# Substitutions in a nanobody modelled against a bacterial aldolase

The target was 2,4-dihydroxyhept-2-ene-1,7-dioic acid aldolase from Alphaproteobacteria, possibly a single domain of it: MPASRAVVPTASASRYLQQLCKHWGHKFEVSFDPTAGKVALPSGPVELAASDTVLEVTCRIEGEGDLPRMQQVVADHLNRFAHREGELQFDWQPLA

The starting binder was a 126-residue nanobody (VHH): QVQLQESGGGLVQAGGSLRLSCAASGSIDNIRAMGWYRQAPGKEREFVAGIRTFDITVYADSVKGRFTISRDNAKNTVYLQMNSLKPEDTAVYYCAVTQRFALNKDLYNPSNMDYWGQGTQVTVSS

Modelled complex:
Amino acid sequence: MPASRAVVPTASASRYLQQLCKHWGHKFEVSFDPTAGKVALPSGPVELAASDTVLEVTCRIEGEGDLPRMQQVVADHLNRFAHREGELQFDWQPLA
Amino acid sequence: QVQLQESGGGLVQAGGSLRLSCAASGSIDNIRAMGWYRQAPGKEREFVAGIRTFDITVYADSVKGRFTISRDNAKNTVYLQMNSLKPEDTAVYYCAVTQRFALNKDLYNPSNMDYWGQGTQVTVSS
Repeated sequence: MPASRAVVPTASASRYLQQLCKHWGHKFEVSFDPTAGKVALPSGPVELAASDTVLEVTCRIEGEGDLPRMQQVVADHLNRFAHREGELQFDWQPLA
Repeated sequence: QVQLQESGGGLVQAGGSLRLSCAASGSIDNIRAMGWYRQAPGKEREFVAGIRTFDITVYADSVKGRFTISRDNAKNTVYLQMNSLKPEDTAVYYCAVTQRFALNKDLYNPSNMDYWGQGTQVTVSS
């Protein structure tokens, strides 16, 4: 199944993770704590991991779906929270 | 499917050191965490140490300051450096990995582990 991961340098990784999970918790099934999160999007899961310096984002298609579109949706939403530090750069790398 | 190969167990005197290794192969891209567990005769398997993304580590209280978990990503190998060993550290040590998502409080629960190694005996004599 198609999957990709981006490792985004940021000092605010946990904040972005939690903001995204809270935002999407109104629409989708979500589980999270300050360093790990999972959102069940219609196309498949988004998983997040946070350290003091890095936000890791993994997008996975389950069944039918469009990985580039999923990546863009996730990146756009995270960038809404990043107004103080500027646009986050997602360098998506494919997973096997 | 992930295969785990453990090594480094043996007999050592109290106060001594051992280094355990656990090499992972197979479908390793989806591994979320790797951990060490131990089981003494007549006891339940207990968590010892774990490592996950960004080399974030967790230790059982009974081993903090004495044991160090580390990882070599190029070799897909996790190490457990065991220093200041005590007779109560005597057990079969197991390596395990999970490919399942879990929150931090559940991540190292043995029931969350997908693959287990065969175990290596550590015996600490007084």

The site lay mainly on the target's strands. In the binder's CDR1, Asn30 hydrogen-bonded to target Arg60, and Arg32 formed a salt bridge with target Glu47 while lying near the like charge of Arg60. In CDR2, Arg52 hydrogen-bonded to target Thr35, and Phe54 rested on target Ala49, Ser51, Val54 and Glu56. In CDR3, Phe101 covered target Ala36, Gly37, Lys38 and Glu47, Leu103 lay against target Phe32 and Asp33, and Asn104 hydrogen-bonded to target Asp33 and Thr35.

Residues are numbered sequentially along each chain, not by an antibody scheme, and all substitutions are in the binder. Every structure and every effect on binding came from computation, not experiment.

## 1. R32D+D55G+D106V

Mutant R32D+D55G+D106V had diminished predicted binding relative to the start. It could not be placed reliably on the target. Asp32 presumably replaced the salt bridge to target Glu47 with repulsion, although the other substitutions, at positions without steady contacts, may also have contributed.

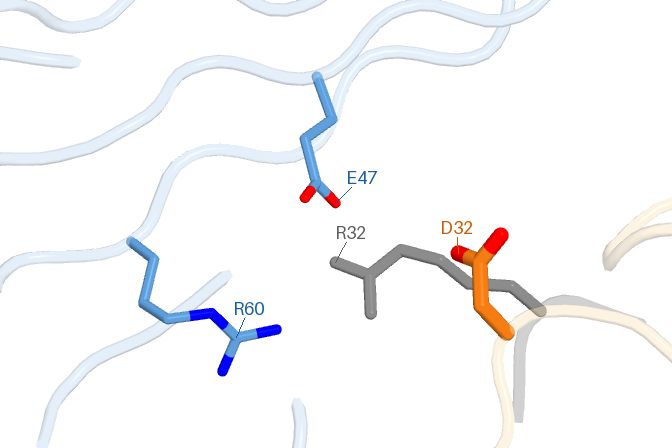
R32D beside target Glu47 and Arg60, with the old side chain gray, the new one orange and target residues blue. These views use one predicted model apiece and draw its polar contacts as dashes; only those that persist from model to model count as bonds in the text.

## 2. R32V+F54L+F101E

With R32V+F54L+F101E, the binder likely ranked below the starting design. No dependable pose emerged. Valine could not supply the salt bridge of Arg32, and glutamate put a charge where the Phe101 ring had lain against target Glu47.

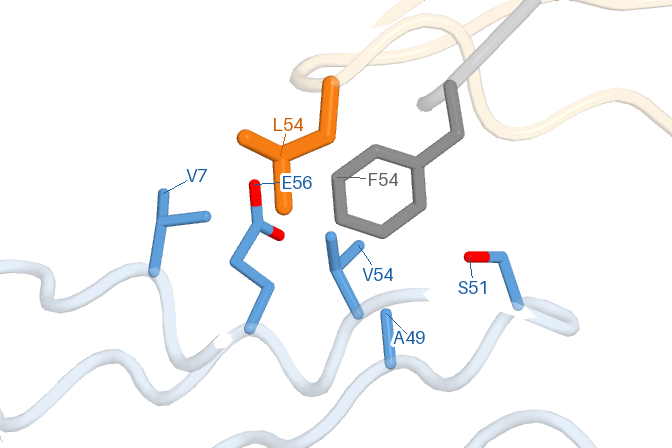
F54L with target Ala49, Ser51, Val54 and Glu56.

## 3. I56Y

Relative to the start, I56Y was predicted to bind better and became the best design so far. Ile56 had only grazed target Ala50, whereas tyrosine lay against target Ser51 and hydrogen-bonded to the backbone of target Asp52. Its longer reach and hydroxyl group plausibly outweighed the loss of the bond between binder Arg52 and target Thr35.

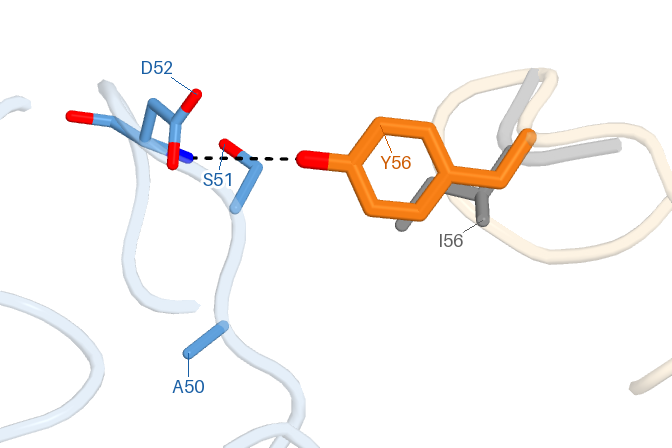
I56Y with target Ala50, Ser51 and Asp52.

## 4. F54Y+L103D+N104S

The F54Y+L103D+N104S variant was dropped, its predicted binding being far worse. Its pose was uncertain. All three original residues had touched the target, but L103D was a plausible liability, placing a carboxylate where leucine had met target Phe32 and the acidic Asp33.

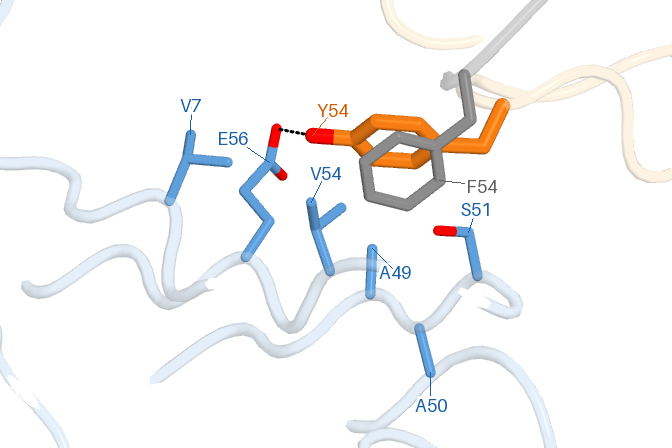
F54Y with target Ala49, Ala50, Ser51, Val54 and Glu56.

## 5. Q99E

As modelled, Q99E was a large gain for binding and was carried forward. Neither residue at this position held a steady target contact, so any effect was presumably indirect. Binder Arg52 regained its bond to target Thr35, and Tyr56 moved from target Ser51 to Thr35 and bonded to the Ala50 backbone. Binder Asn104, meanwhile, lost its hydrogen bonds.

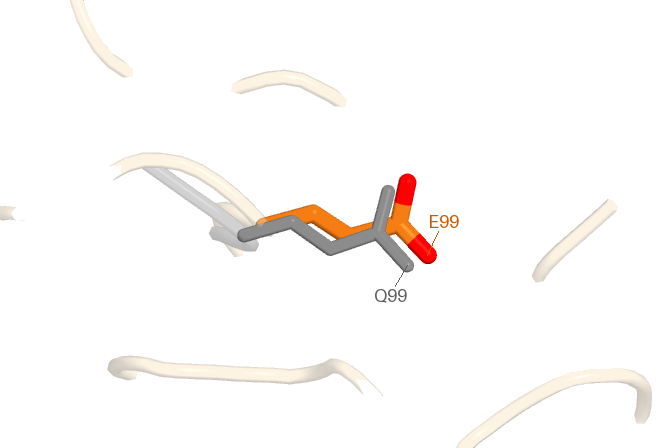
Q99E, with no target residue near enough to draw.

## 6. F54T+F101I+L103Y

In the presence of F54T+F101I+L103Y, predicted binding appeared greatly diminished. The complex could not be modelled with confidence. Two aromatic contact residues became smaller and branched while the leucine against target Phe32 grew bulkier, and their effects could not be separated.

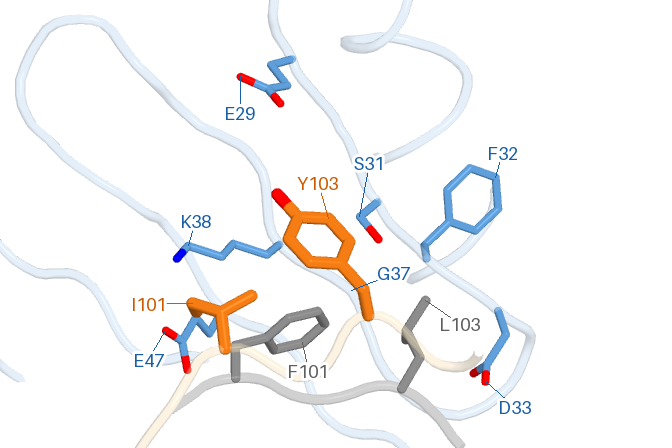
L103Y and F101I laid onto the earlier design's pose, with target Phe32, Asp33, Gly37, Lys38 and Glu47.

## 7. T53M+F54S+L103K

Mutant T53M+F54S+L103K showed sharply diminished predicted binding. No reliable pose was found. Binder Thr53 and Phe54 had both rested on target Ala49. Lysine at 103 might have paired with target Asp33, but perhaps suited the neighbouring Phe32 less well than leucine.

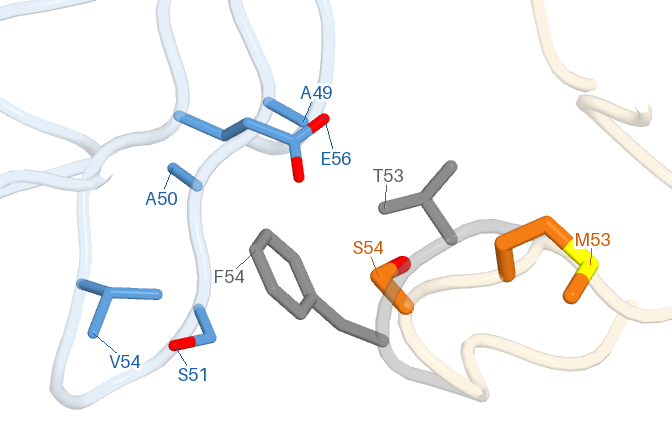
F54S and T53M laid onto the earlier design's pose, with target Ala49, Ala50, Ser51, Val54 and Glu56.

## 8. A102I

With A102I, the binder likely ranked below the best design so far. Alanine had made no steady contact, and isoleucine merely brushed target Ala36. Binder Tyr56 and Leu103 gained contacts with target Ser51 and Ser31, respectively, so the contacts did not explain the decline.

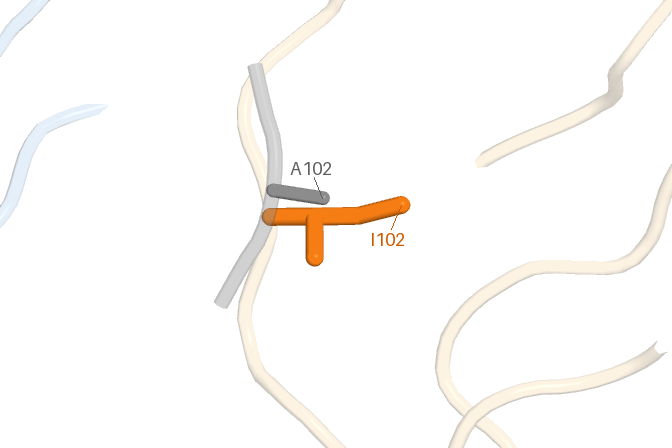
A102I, with no target residue within drawing range.

## 9. R32Y+R52Y+F101L

Relative to the best design so far, R32Y+R52Y+F101L was predicted to bind far worse. Its placement was unresolved. The mutant gave up the arginines that had engaged target Glu47 and Thr35, along with the ring covering target Ala36 to Lys38; any of these losses could have mattered.

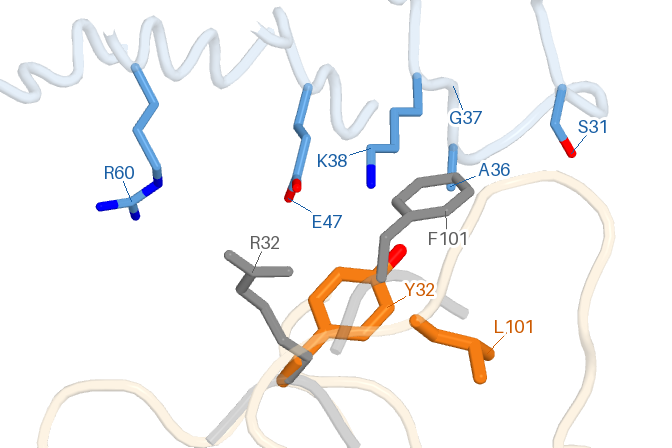
F101L and R32Y laid onto the earlier design's pose, with target Ala36, Gly37, Lys38, Glu47 and Arg60.

## 10. D106G

The D106G variant was discarded, with much weaker predicted binding. Asp106 had no steady target contact, yet the mutant lacked a trustworthy pose. Glycine may have loosened CDR3 in this particular sequence, but the contacts offered no explanation.

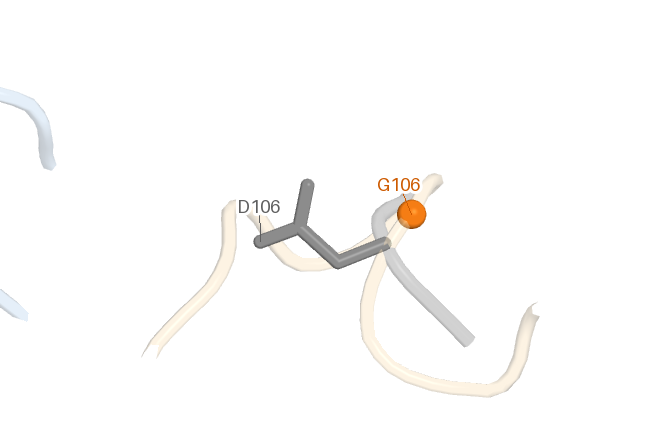
D106G, with no target residue close enough to show.

## 11. F54A+D55G+N104L

By prediction, F54A+D55G+N104L was a gain for binding, and it became the best design so far. Ala54 kept contact with target Ala49 and Glu56 and added a backbone hydrogen bond to Ser51, which Gly55 touched lightly. Leu104 made a backbone bond to target Asp33, which Asn104 had by then only skimmed.

Binder Tyr56 lost its bond to target Ala50, but Asp29 newly engaged target Arg5, Leu95 and Ala96. Smaller side chains may have let CDR2 settle closer, although no single substitution could be credited.

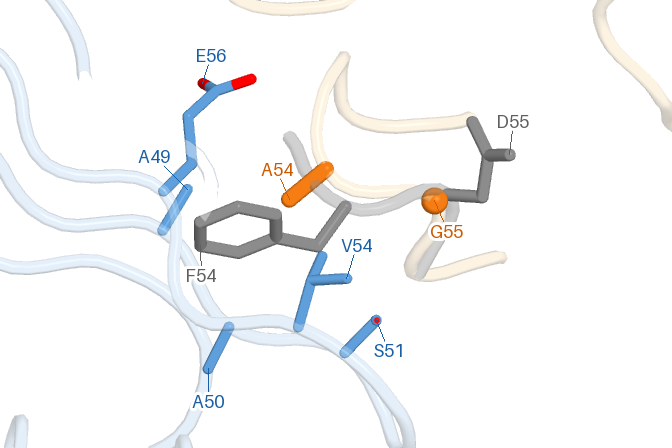
F54A and D55G, the old binder laid onto the new pose, with target Ala49, Ala50, Ser51, Val54 and Glu56.

## 12. R52Q+A102Y+L103H

In the presence of R52Q+A102Y+L103H, modelled binding appeared much reduced. His103 retained leucine's contacts and added hydrogen bonds to target Ser31 and Asp33, while Tyr102 remained peripheral. However, Gln52 bonded to the target's Ala50 backbone instead of Thr35, and binder Ala54 and Phe101 lost touch with target Glu56 and Glu47, respectively. The new bonds apparently did not compensate.

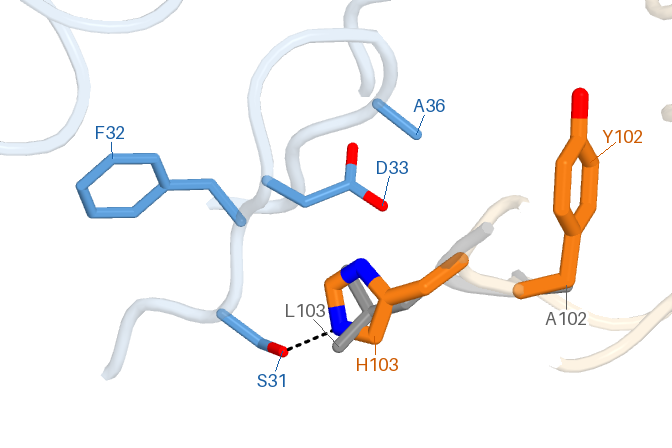
L103H and A102Y with target Ser31, Phe32, Asp33 and Ala36.

## 13. Y56I

Mutant Y56I had greatly diminished predicted binding. The restored isoleucine touched target Ala50 and Ser51 as well as Thr35, where tyrosine had rested, but binder Asp29 lost its hold on target Arg5, Leu95 and Ala96. Tyrosine may therefore have helped to orient the whole binder.

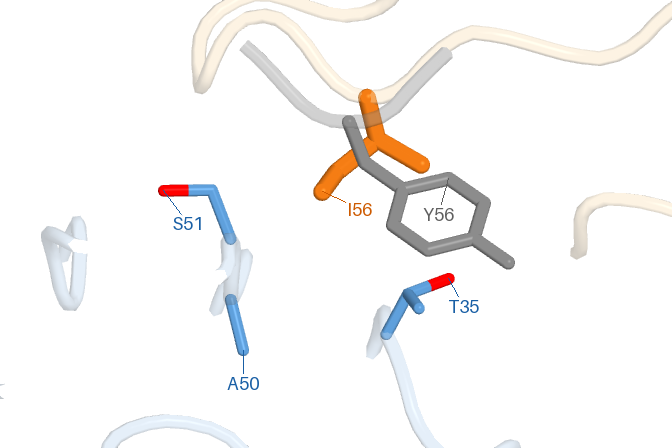
Y56I with target Thr35, Ala50 and Ser51.

## 14. A54P+Y56R+L103V

With A54P+Y56R+L103V, the binder likely ranked far below the best design so far. Proline, which has no backbone NH, lost the Ala54 contacts, including the bond to target Ser51, while Arg56 stayed on target Thr35. The pose shifted: Val103 met target Ser31, Phe32, Ala36 and Gly37, and binder Asp106 formed a salt bridge with target Lys38, but Asp29 disengaged.

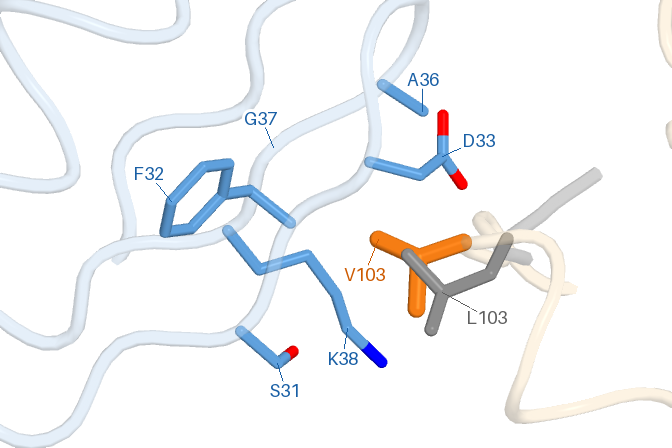
L103V with target Ser31, Phe32, Asp33, Ala36, Gly37 and Lys38.

## 15. A102I+K105D+D106G

Relative to the best design so far, A102I+K105D+D106G was predicted to bind better and took its place. Ile102 and Gly106 made no steady contact, and Asp105 only grazed target Asp33, so direct contacts did not explain the gain. A102I and D106G had each been unfavorable alone in an earlier background. K105D, which kept an acidic residue in this stretch of CDR3, or the intervening substitutions may have altered their effect.

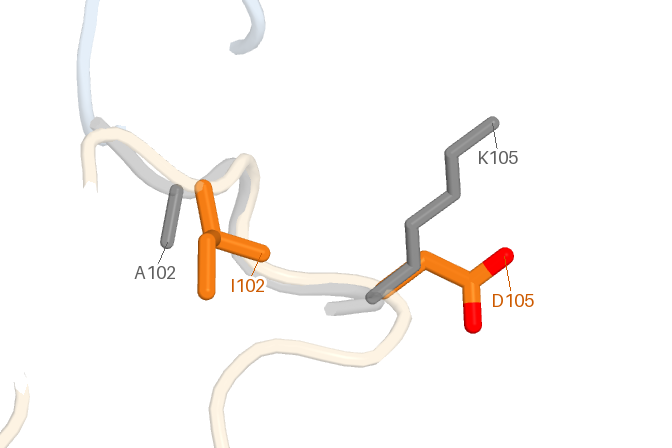
K105D and A102I, with no target residue near enough to draw.

## 16. R52E

The R52E variant was rejected, as its computed binding was far worse. No credible pose remained. Arg52 had lain against target Thr35 and hydrogen-bonded to it, whereas glutamate was shorter, could not donate that bond, and may have been repelled by target Asp33.

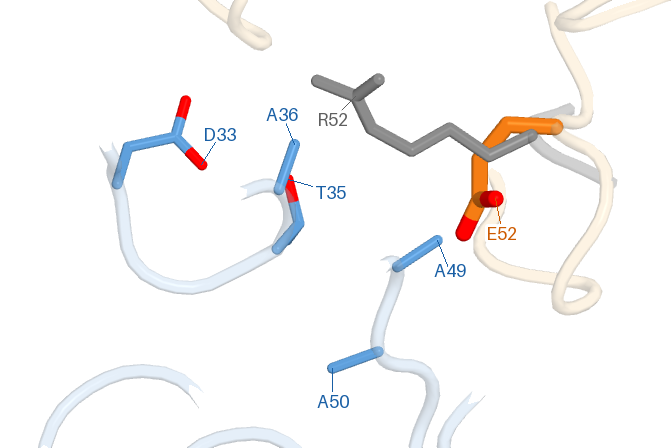
R52E with target Asp33, Thr35, Ala36, Ala49 and Ala50.

## 17. D29V+R32S+T53I

In the model, D29V+R32S+T53I was a large loss for binding. Val29 kept only a slight touch on target Arg5, and Ser32 lost the salt bridge to target Glu47. Ile53 still met target Glu56 but lacked threonine's hydrogen bond to it. Each substitution removed a polar interaction, so the cost may have been shared.

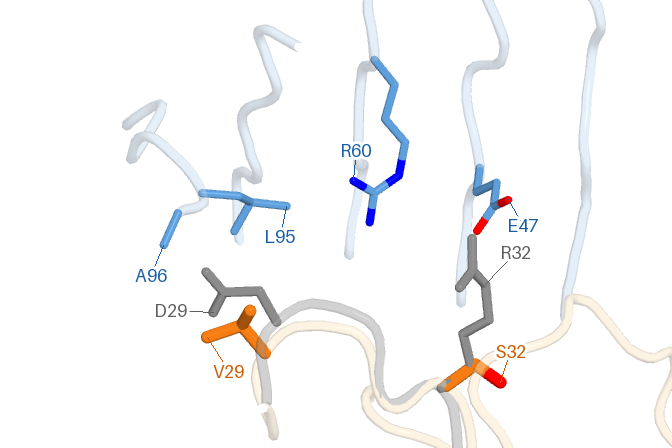
D29V and R32S with target Glu47, Arg60, Leu95 and Ala96.

## 18. N30T+R32Y+L103Y

In the presence of N30T+R32Y+L103Y, predicted binding appeared severely diminished. The pose could not be established. The substitutions replaced the binder's partners for target Arg60 and Glu47 and enlarged the side chain facing target Phe32, plausibly disturbing CDR1 and CDR3 together.

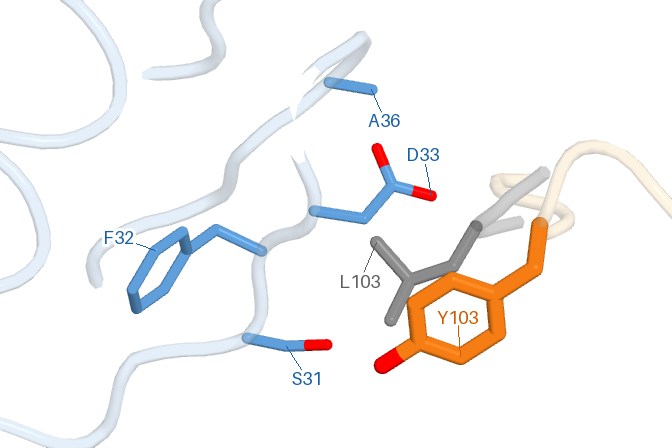
L103Y laid onto the earlier design's pose, with target Ser31, Phe32, Asp33 and Ala36.

## The final design and what the target favored

The best design overall was mutant 15, which carried F54A+D55G+I56Y+Q99E+A102I+N104L+K105D+D106G. It had a confidently modelled interface and was predicted to bind far better than the start.

Its sequence was: QVQLQESGGGLVQAGGSLRLSCAASGSIDNIRAMGWYRQAPGKEREFVAGIRTAGYTVYADSVKGRFTISRDNAKNTVYLQMNSLKPEDTAVYYCAVTERFILLDGLYNPSNMDYWGQGTQVTVSS

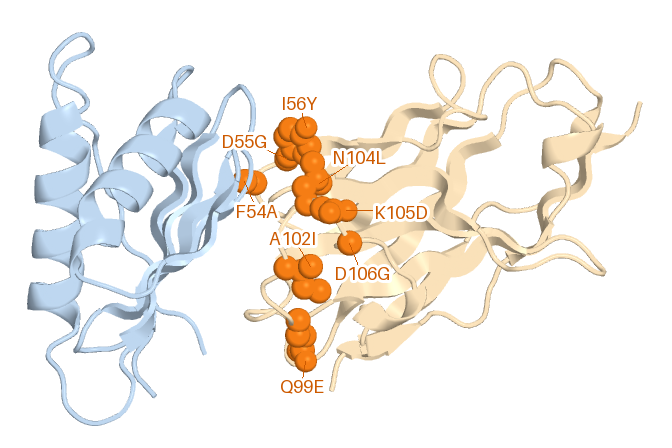
The final complex, with the target pale blue, the binder pale orange and side chains that differ from the start as orange spheres.

In CDR1, the predictions favored polar and charged partners: Asp29 for target Arg5, Leu95 and Ala96, Asn30 for target Arg60, and Arg32 for target Glu47. In CDR2, they favored the long, basic Arg52 and aromatic Tyr56 against target Thr35, the Thr53 hydroxyl for target Glu56, and a small Ala54, followed by Gly55, bonding through its backbone to target Ser51. In CDR3, they favored an aromatic Phe101 over target Ala36, Gly37, Lys38 and Glu47, an aliphatic Leu103 against target Phe32 and Asp33, and a backbone bond from Leu104 to Asp33. Glu99 was strongly favored without a steady contact of its own.

The predictions argued most directly against reversing the charge at binder position 52 or returning position 56 to isoleucine. Every mutant that replaced binder Arg32, Phe101 or Leu103 also fared worse, though always alongside other substitutions. Changes at binder positions 102 and 106 were disfavored singly and were retained only together with Asp105.